Scientist: This site on a polyketide cyclase/dehydrase from Sebaldella mixes acidic side chains, polar loops and hydrophobic patches. A binder has to cover the greasy parts while offering partners to the polar groups it takes out of water. We start with an antibody Fv.

The target is: MWTYIHEKECNIDIDRLWDLYSNVENWKLWDEEVGSISIDGKFTAGTKGVMTMTGQEPMNFTLTTVEEKKCFIDETVIEPLNVSIIVGHFIEKKTNDRFFLRHSVIIKGENADMVAEQIGESFTVDIPDSMEKLIKLSSKG

The starting design is: VH: EVQLVESGGGLVQPGGSLRLSCAASGFLVMFFNMHWVRQAPGKGLEWVGALDFNENRRYNSNLKSRFTISRDTSKNTVYLQMNSLRAEDTAVYYCARSIAGRRGPYFDYWGQGTLVTVSS VL: DIQMTQSPSSLSASVGDRVTITCRASESIRSALSWYQQKPGKAPKLLIYNANNLYSGVPSRFSGSGSGTDFTLTISSLQPEDFATYYCKQDYSVPRTFGQGTKVEIK

The predicted pose of the binder on its target:
């Protein structure tokens, strides 16, 4: 099992931040590599979706955890590699306007260490920049 | 050291079949997207097709029923099966690699190519 | 299919010259464009990815710019080893498509 974490203290409007997460059409505003994304229901645990990064094939994912204004986690299973890619998005409130924002990537499965060694950076390289955009878009001003 | 070595080219008659191999070293093909690109003598580059890490196969529409891409992960090798060959299929055939993720569709490593000549 | 049009198809320049090559896509590909150098009898080599990112080990005299439909490869000071044919490729969609190439000859 391989784990990556990036976190940042920020000053954001929690309602705007949650809208950027929960309305998946907004993902392209803070994640430049999202070409298209859709989900087959409400933004709740168990909902399935399809995301296509620019120039890549569509990938199926499942929302495995959704706690409004606290976190959501999605999972992408890559059957030929015998791994799952688990992406976590966490919001920890400190004061009215002060939060820690954390994005995590976990690679699980039989080939997790090899996948991380060979291509792990390709799942995480944009996370710091994506979080900066997300914070900017959700800032109180 | 990342290397790609194509083999299996040669002279074949129209209507014939040929199987090209791309042997990879320095990385595992199962974790990457693998592509075939061809170049007819004196001409530009034409993408033939790809096999992605998730086993999706895509082909240039001009070729889709005649060419098949496959892999053997135990031999770390990608194949191009070419059937019903025509004179216009005469080209140097390259294999190339792209990464399976963000910013990945560019071809960072290429083999040196293998020549296929389709002639009576 | 997205058509890629390069210009010029060939050019001659002297060592030290600034050389520019353009590539136009038939529809927006955002920044999904890569540039390749091919010398006679050799496989192509990657120079630039994602429009303006210099690939590791490529000399800094090479640079890329553009987005949308119009892209440029620049060689700031042409060297004797830069004699080659240059290709752009759109990385936005399947099928992958290349420009027709630009042959650079050194006087």
């Amino acid at each position: 099992m391989w784990t990556y974490i990036h976190e940042k203290e920020c000053n954001i409007d929690i309602d705007r931040l949650w809208d950027l997460y929960s309305n998946v059409e907004n993902w392209k505003l803070w994640d430049e590599e999202v070409g298209s994304i859709s989900i087959d229901g409400k933004f709740t645990a168990g909902t399935k979706g399809v995301m296509t990064m620019t120039g890549q094939e569509p990938m199926n994912f499942t929302l495995t955890t959704v706690e409004e204004k606290k976190c959501f986690i999605d999972e992408t299973v890559i059957e030929p590699l015998n791994v799952s890619i688990i992406v976590g998005h966490f919001i920890e409130k400190k004061t009215n306007d002060r939060f820690f924002l954390r994005h995590s990537v976990i690679i699980k499965g039989e080939n997790a260490d090899m996948v991380a060694e060979q291509i792990g950076e390709s799942f995480t390289v944009d996370i710091p920049d994506s979080m900066e955009k997300l914070i900017k878009l959700s800032s109180k001003g | 050291e990342v290397q790609l070595v194509e083999s299996g080219g040669g002279l074949v008659q129209p209507g014939g079949s040929l199987r090209l191999s791309c042997a990879a070293s320095g990385f595992l093909v199962m974790f990457f997207n693998m592509h075939w690109v061809r170049q007819a003598p004196g001409k530009g580059l034409e993408w033939v097709g790809a096999l992605d890490f998730n086993e999706n196969r895509r082909y240039n529409s001009n070729l889709k029923s005649r060419f098949t891409i496959s892999r053997d992960t135990s031999k770390n090798t990608v194949y191009l099966q070419m059937n019903s060959l025509r004179a216009e299929d005469t080209a140097v055939y390259y294999c190339a690699r792209s990464i399976a993720g963000r910013r990945g569709p560019y071809f960072d490593y290429w083999g040196q190519g293998t020549l296929v000549t389709v002639s009576s | 299919d997205i058509q890629m049009t390069q210009s010029p198809s060939s050019l001659s320049a002297s060592v030290g010259d600034r050389v520019t090559i353009t590539c136009r896509a038939s529809e927006s590909i955002r920044s999904a464009l890569s540039w390749y150098q091919q010398k006679p009898g050799k496989a192509p080599k990657l120079l630039i990815y994602n429009a303006n990112n210099l690939y590791s080990g490529v000399p800094s005299r090479f640079s890329g710019s553009g987005s949308g439909t119009d892209f440029t490869l620049t060689i700031s000071s042409l060297q004797p080893e830069d004699f080659a044919t240059y290709y752009c490729k759109q990385d936005y969609s399947v099928p992958r498509t290349f420009g027709q190439g630009t042959k650079v000859e050194i006087k």

Colleague: All structures and binding effects here are computed by a model, not measured. Binder residues carry HC or LC for the heavy or light chain, and residues without a prefix are the target's. Numbering runs sequentially along each chain, not by an antibody scheme. Each variant is compared with the template, the best design so far.

Scientist: What happens with HC R102→V, in CDR-H3?

Colleague: Predicted affinity is far lower, so the starting design remains the template. The arginine forms salt bridges with D31 and D126 and lies against E33 and M53. Valine still touches E33, M53 and D126, and gains a backbone hydrogen bond with S122, but both salt bridges vanish. The likely cost is covering an acidic patch without supplying a positive charge.

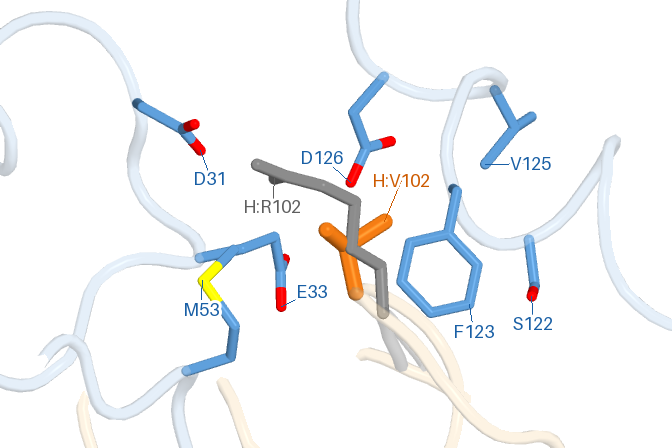
HC R102→V near D31, E33, M53, S122 and D126, with the old side chain gray, the new one orange and target residues blue. In every panel, a dashed line is a polar contact in that particular model; a bond that most other predictions lack is treated as absent in the text.

Scientist: And next door, HC G101→F?

Colleague: Computed binding goes up, and this becomes the template. Glycine offers a backbone hydrogen bond to Q56. Phenylalanine gives that up but sets its ring against M59 and F123, while the backbone of HC R103 picks up Q56. HC R102 also gains contact with F123, though it packs less against D126. Burying hydrophobic surface that glycine cannot reach probably explains the gain.

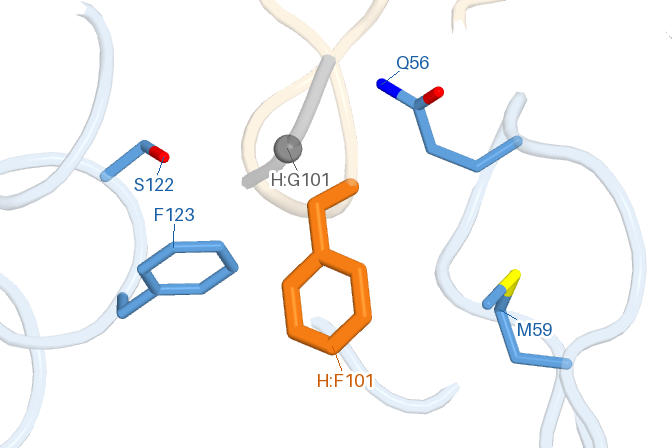
HC G101→F with target residues Q56, M59, S122 and F123.

Scientist: What about HC A100→G?

Colleague: It is favored by the calculation and carried forward. Alanine only grazes Q56 and S122, and glycine only grazes Q56. Further along, HC R103 settles against V125 and D126 and loses its backbone bond to Q56. Glycine permits more backbone conformations, so it may let the loop seat better, though its own contacts do not explain the result.

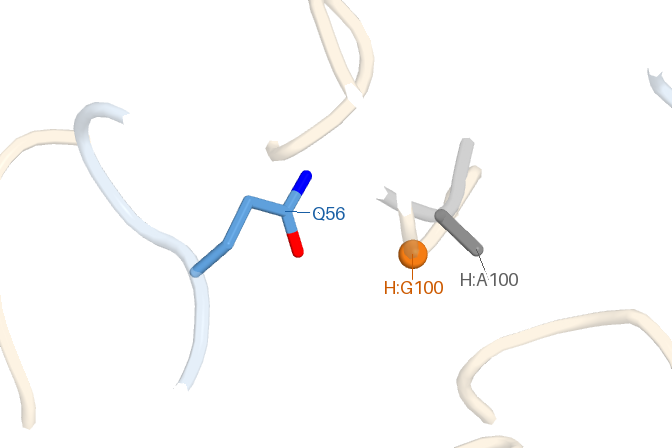
HC A100→G with target residue Q56.

Scientist: In CDR-H2, how does HC R58→Y fare?

Colleague: The substitution is predicted to destabilize the complex, so arginine stays. Both side chains rest against E57, but tyrosine makes a hydrogen bond where arginine makes a salt bridge. HC N56 also loses contact with E57, and HC F101 with L81. The cause could be the missing charge or a rigid ring disturbing its neighbors; this variant alone cannot separate them.

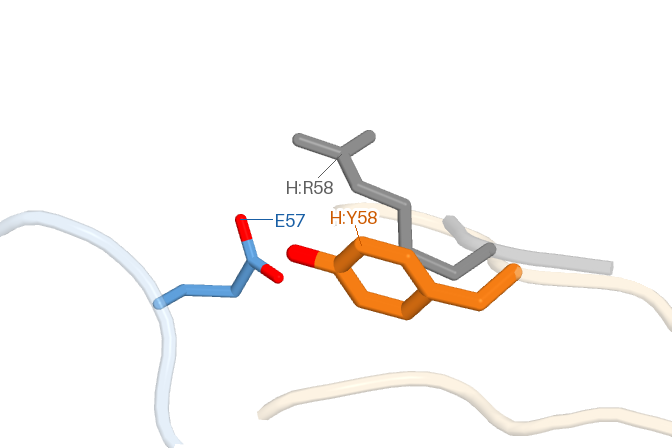
HC R58→Y with target residue E57.

Scientist: What does HC F31→S do in CDR-H1?

Colleague: Predicted affinity is about the same, and the template keeps phenylalanine. The ring spans L81, M114, V115 and Q118, whereas serine reaches only Q118. However, HC L28 now leans on Q118, and HC N54 and HC F101 on M59, although HC F101 leaves L81 and I119. This rearrangement may offset the missing ring.

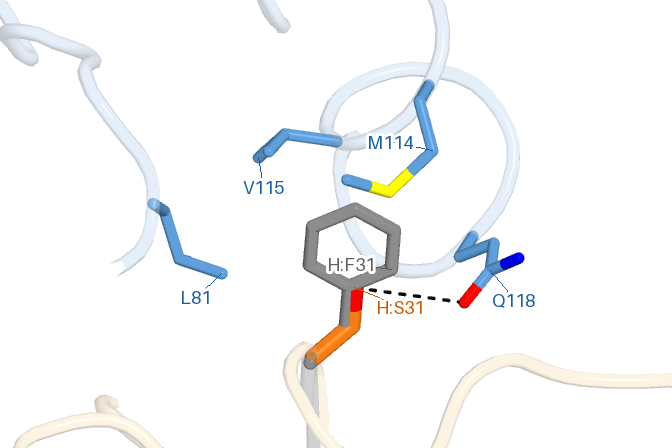
HC F31→S with target residues L81, M114, V115 and Q118.

Scientist: And reversing a charge in CDR-H2, with HC E55→R?

Colleague: It is predicted to be harmless, but brings no gain and is not kept. Glutamate and arginine both lie against P80, and neither forms a salt bridge. The contact probably depends on the hydrocarbon stretch they share more than on the charge at the tip.

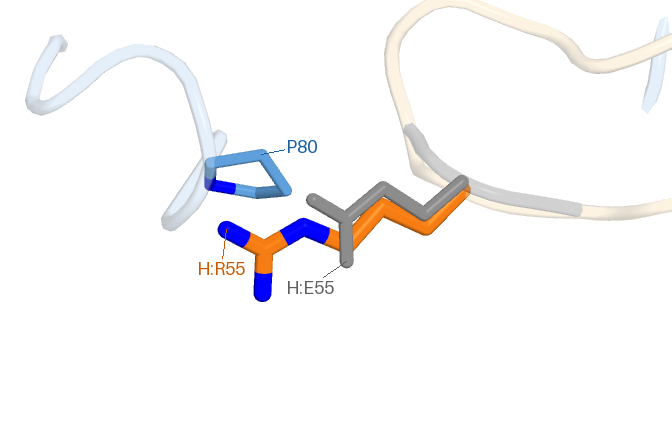
HC E55→R with target residue P80.

Scientist: On the light chain, what comes of LC D91→G?

Colleague: Computed binding holds steady, so the template stands. This CDR-L3 aspartate only brushes T54 and G55, and glycine brushes G55. CDR-H3 gains backbone hydrogen bonds, from HC R103 to Q56 and HC G104 to T54, but loses packing with L81 and F123. Those shifts may cancel out.

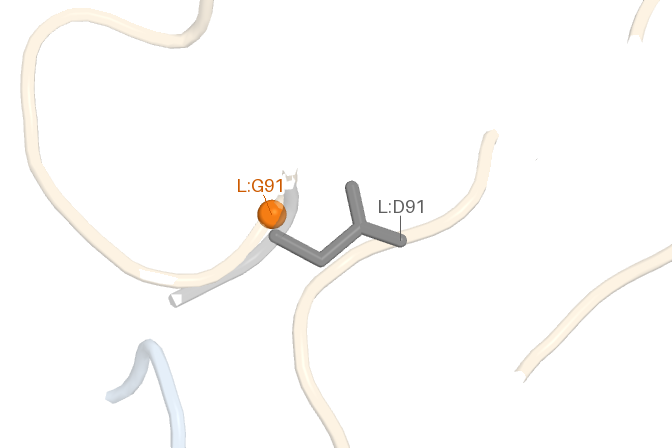
LC D91→G, with no target residue near enough to be drawn.

Scientist: Back in CDR-H2, what about HC R58→L?

Colleague: The calculation has no real preference, and arginine remains. Leucine keeps the contact with E57 without the salt bridge, so lost charge alone cannot explain the tyrosine result. Leucine also leaves HC N56 against E57, which tyrosine does not. I infer that fit matters more than charge here.

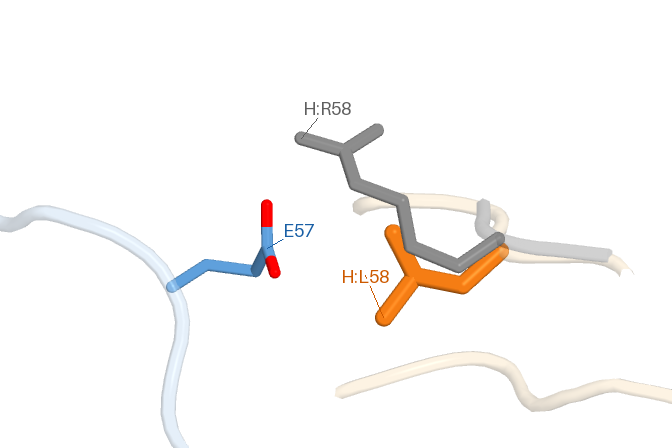
HC R58→L with target residue E57.

Scientist: How does HC L28→T, in CDR-H1, compare?

Colleague: Predicted affinity is higher, making this the new template. Leucine bonds to Q118 only through the backbone. Threonine keeps that link and adds a side-chain hydrogen bond, its hydroxyl being a natural partner for the glutamine amide. That plausibly supplies the gain, although packing shifts too: HC N54 and HC F101 meet M59, and HC F101 leaves I78, L81 and I119.

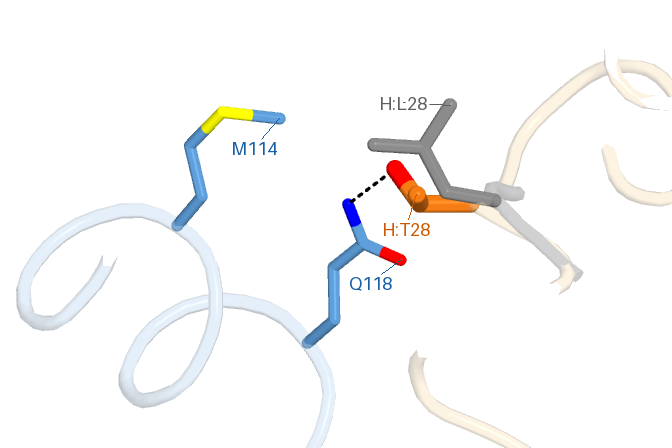
HC L28→T with target residues M114 and Q118.

Scientist: What does a large side chain do in CDR-L3, as in LC D91→F?

Colleague: It leaves computed binding essentially unchanged and is not adopted. Like aspartate, phenylalanine only skims G55, and nothing changes elsewhere. With an acid, a glycine and an aromatic ring all tolerated, this position seems to contribute little to the interface.

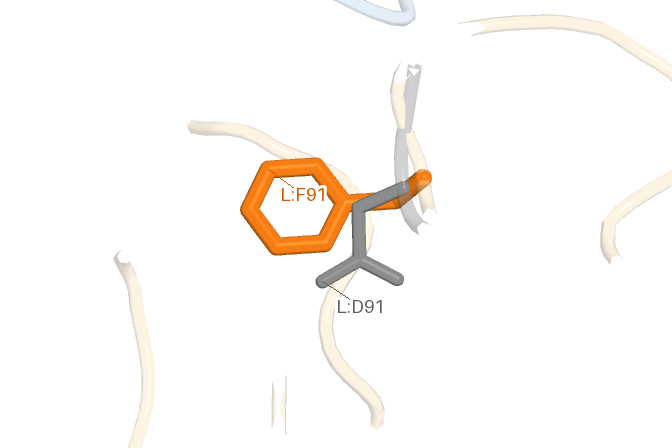
LC D91→F, with no target residue within drawing range.

Scientist: And exchanging one positive residue for another, HC R103→K?

Colleague: The variant is predicted to bind about equally well, so arginine is retained. In this template, arginine forms a salt bridge with D126, lies along S122 and V125, and has backbone hydrogen bonds to E33 and Q56. Lysine loses the Q56 and S122 contacts, preserves the rest and adds a salt bridge with E33. Either long, positive side chain appears to suit this acidic region.

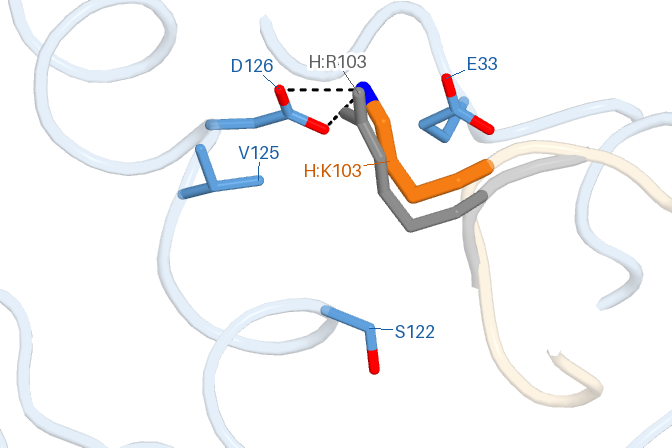
HC R103→K with target residues E33, S122, V125 and D126.

Scientist: What follows from HC N33→T, in CDR-H1?

Colleague: Predicted affinity hardly moves, and the template is unchanged. Asparagine hydrogen-bonds to Q56, while threonine makes no lasting contact with the target. The bond may be dispensable because Q56 has other partners in the CDR-H3 backbone, or because bonding to water serves it nearly as well.

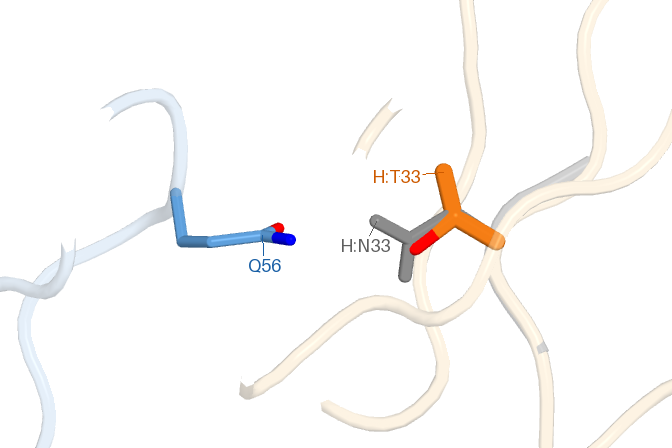
HC N33→T with target residue Q56.

Scientist: What about adding an acid with LC S93→D?

Colleague: That is neutral in the calculation and is not carried forward. Neither serine nor aspartate keeps up any contact with the target. This CDR-L3 position is presumably too far from the target's acids for the new charge to matter.

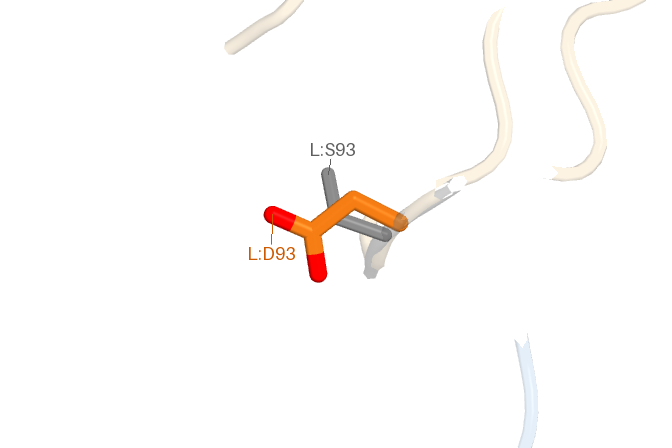
LC S93→D, with no target residue close enough to appear.

Scientist: How does HC F31→S behave on the current template, which carries HC T28?

Colleague: Here computed binding goes down, so phenylalanine stays. The ring covers L81, N111, M114, V115 and Q118, a surface serine scarcely reaches. HC T28 and HC M30 move against M114, but HC T28 loses its side-chain hydrogen bond to Q118. The ring may help position that bond, which HC L28 could not make in the earlier template. A substitution tolerated in one background can be costly in another.

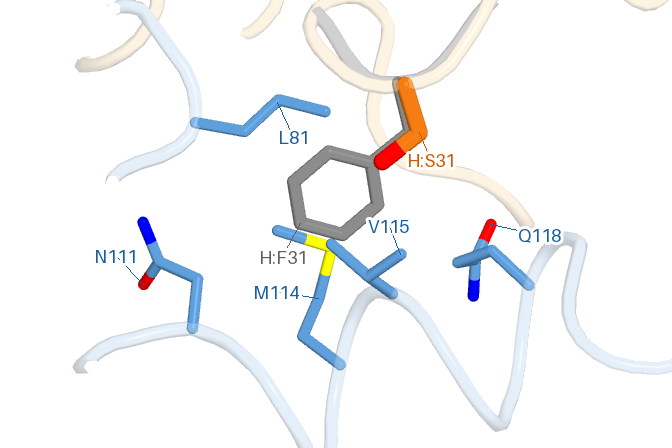
HC F31→S with target residues L81, N111, M114, V115 and Q118.

Scientist: In CDR-H3, what is the effect of HC I99→N?

Colleague: The complex is predicted to be about as stable as before, and isoleucine is kept. Asparagine preserves the backbone bond to Q56 and adds a hydrogen bond to S122. Meanwhile HC N33 loses its bond to Q56, HC N54 leaves M59, and HC F101 shifts from M59 toward I78 and I119. It looks like an even trade.

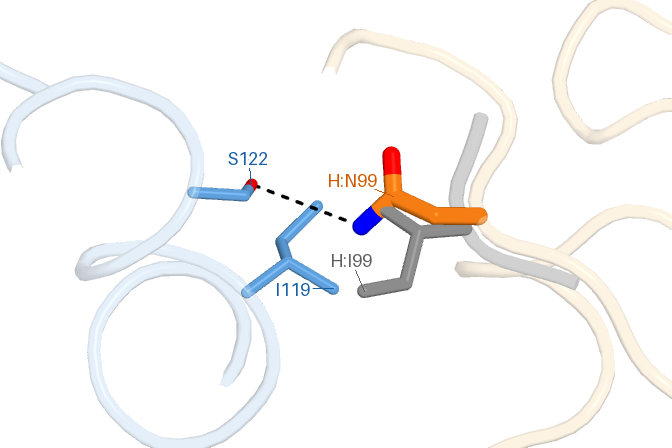
HC I99→N with target residues I119 and S122.

Scientist: And LC Y92→T, in CDR-L3?

Colleague: Computed binding stays level, so the template keeps tyrosine. Its ring rests on T54, whereas threonine makes only glancing contact with G55. Nothing new appears elsewhere to compensate, which suggests that the packing on T54 is worth little.

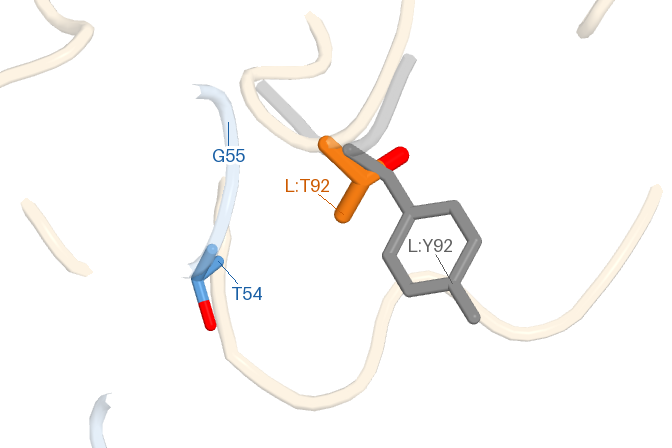
LC Y92→T with target residues T54 and G55.

Scientist: What about a charge there, LC Y92→E?

Colleague: It is predicted to be neither helpful nor harmful, and is not taken up. The T54 contact gives way to a hydrogen bond between the glutamate's backbone and that of G55, and HC R103 packs against D126. The carboxylate itself finds no partner, consistent with a position that asks little of its side chain.

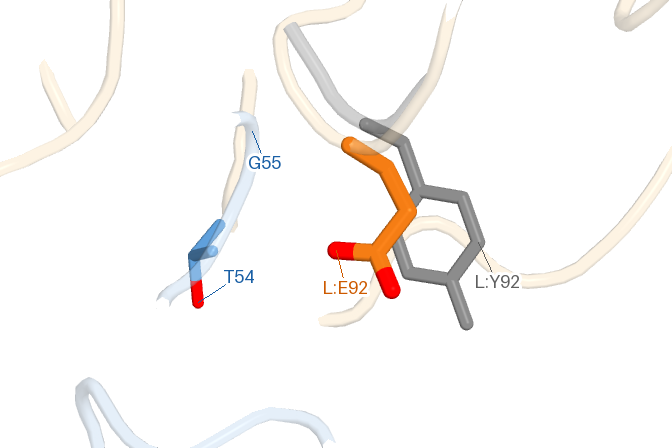
LC Y92→E with target residues T54 and G55.

Scientist: Which design is best overall?

Colleague: The one carrying HC L28→T/A100→G/G101→F. Its predicted affinity is far higher than the starting design's, and its interface is modelled with confidence.

Its sequence is: VH: EVQLVESGGGLVQPGGSLRLSCAASGFTVMFFNMHWVRQAPGKGLEWVGALDFNENRRYNSNLKSRFTISRDTSKNTVYLQMNSLRAEDTAVYYCARSIGFRRGPYFDYWGQGTLVTVSS VL: DIQMTQSPSSLSASVGDRVTITCRASESIRSALSWYQQKPGKAPKLLIYNANNLYSGVPSRFSGSGSGTDFTLTISSLQPEDFATYYCKQDYSVPRTFGQGTKVEIK

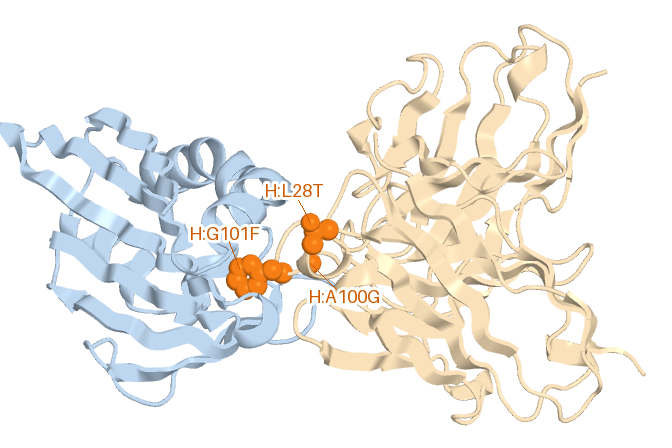
The whole final complex, with the target pale blue, the binder pale orange and the side chains that differ from the start as orange spheres.

Scientist: So what does this target want from a binder?

Colleague: The predictions favor an interface carried mainly by the heavy chain. In CDR-H3, they favor arginine at HC 102 facing D31 and D126, arginine or lysine at HC 103, an aromatic ring at HC 101 against M59 and F123, and glycine beside it at HC 100. In CDR-H1, they favor a small hydrogen-bonding side chain at HC 28 for Q118, together with phenylalanine at HC 31 over L81, M114 and V115.

They disfavor replacing HC R102 with a short hydrophobic residue like valine, shrinking HC F31 to serine once HC T28 is present, and putting tyrosine at HC 58, where arginine or leucine fits. HC 33, 55 and 99 and LC 91 to 93 tolerate the substitutions tried without any predicted gain, so an extra hydrogen bond or charge is not enough by itself. What the calculation appears to reward is positive charge over the acidic patch, rings on the hydrophobic surfaces, and neighbors that let both sit well.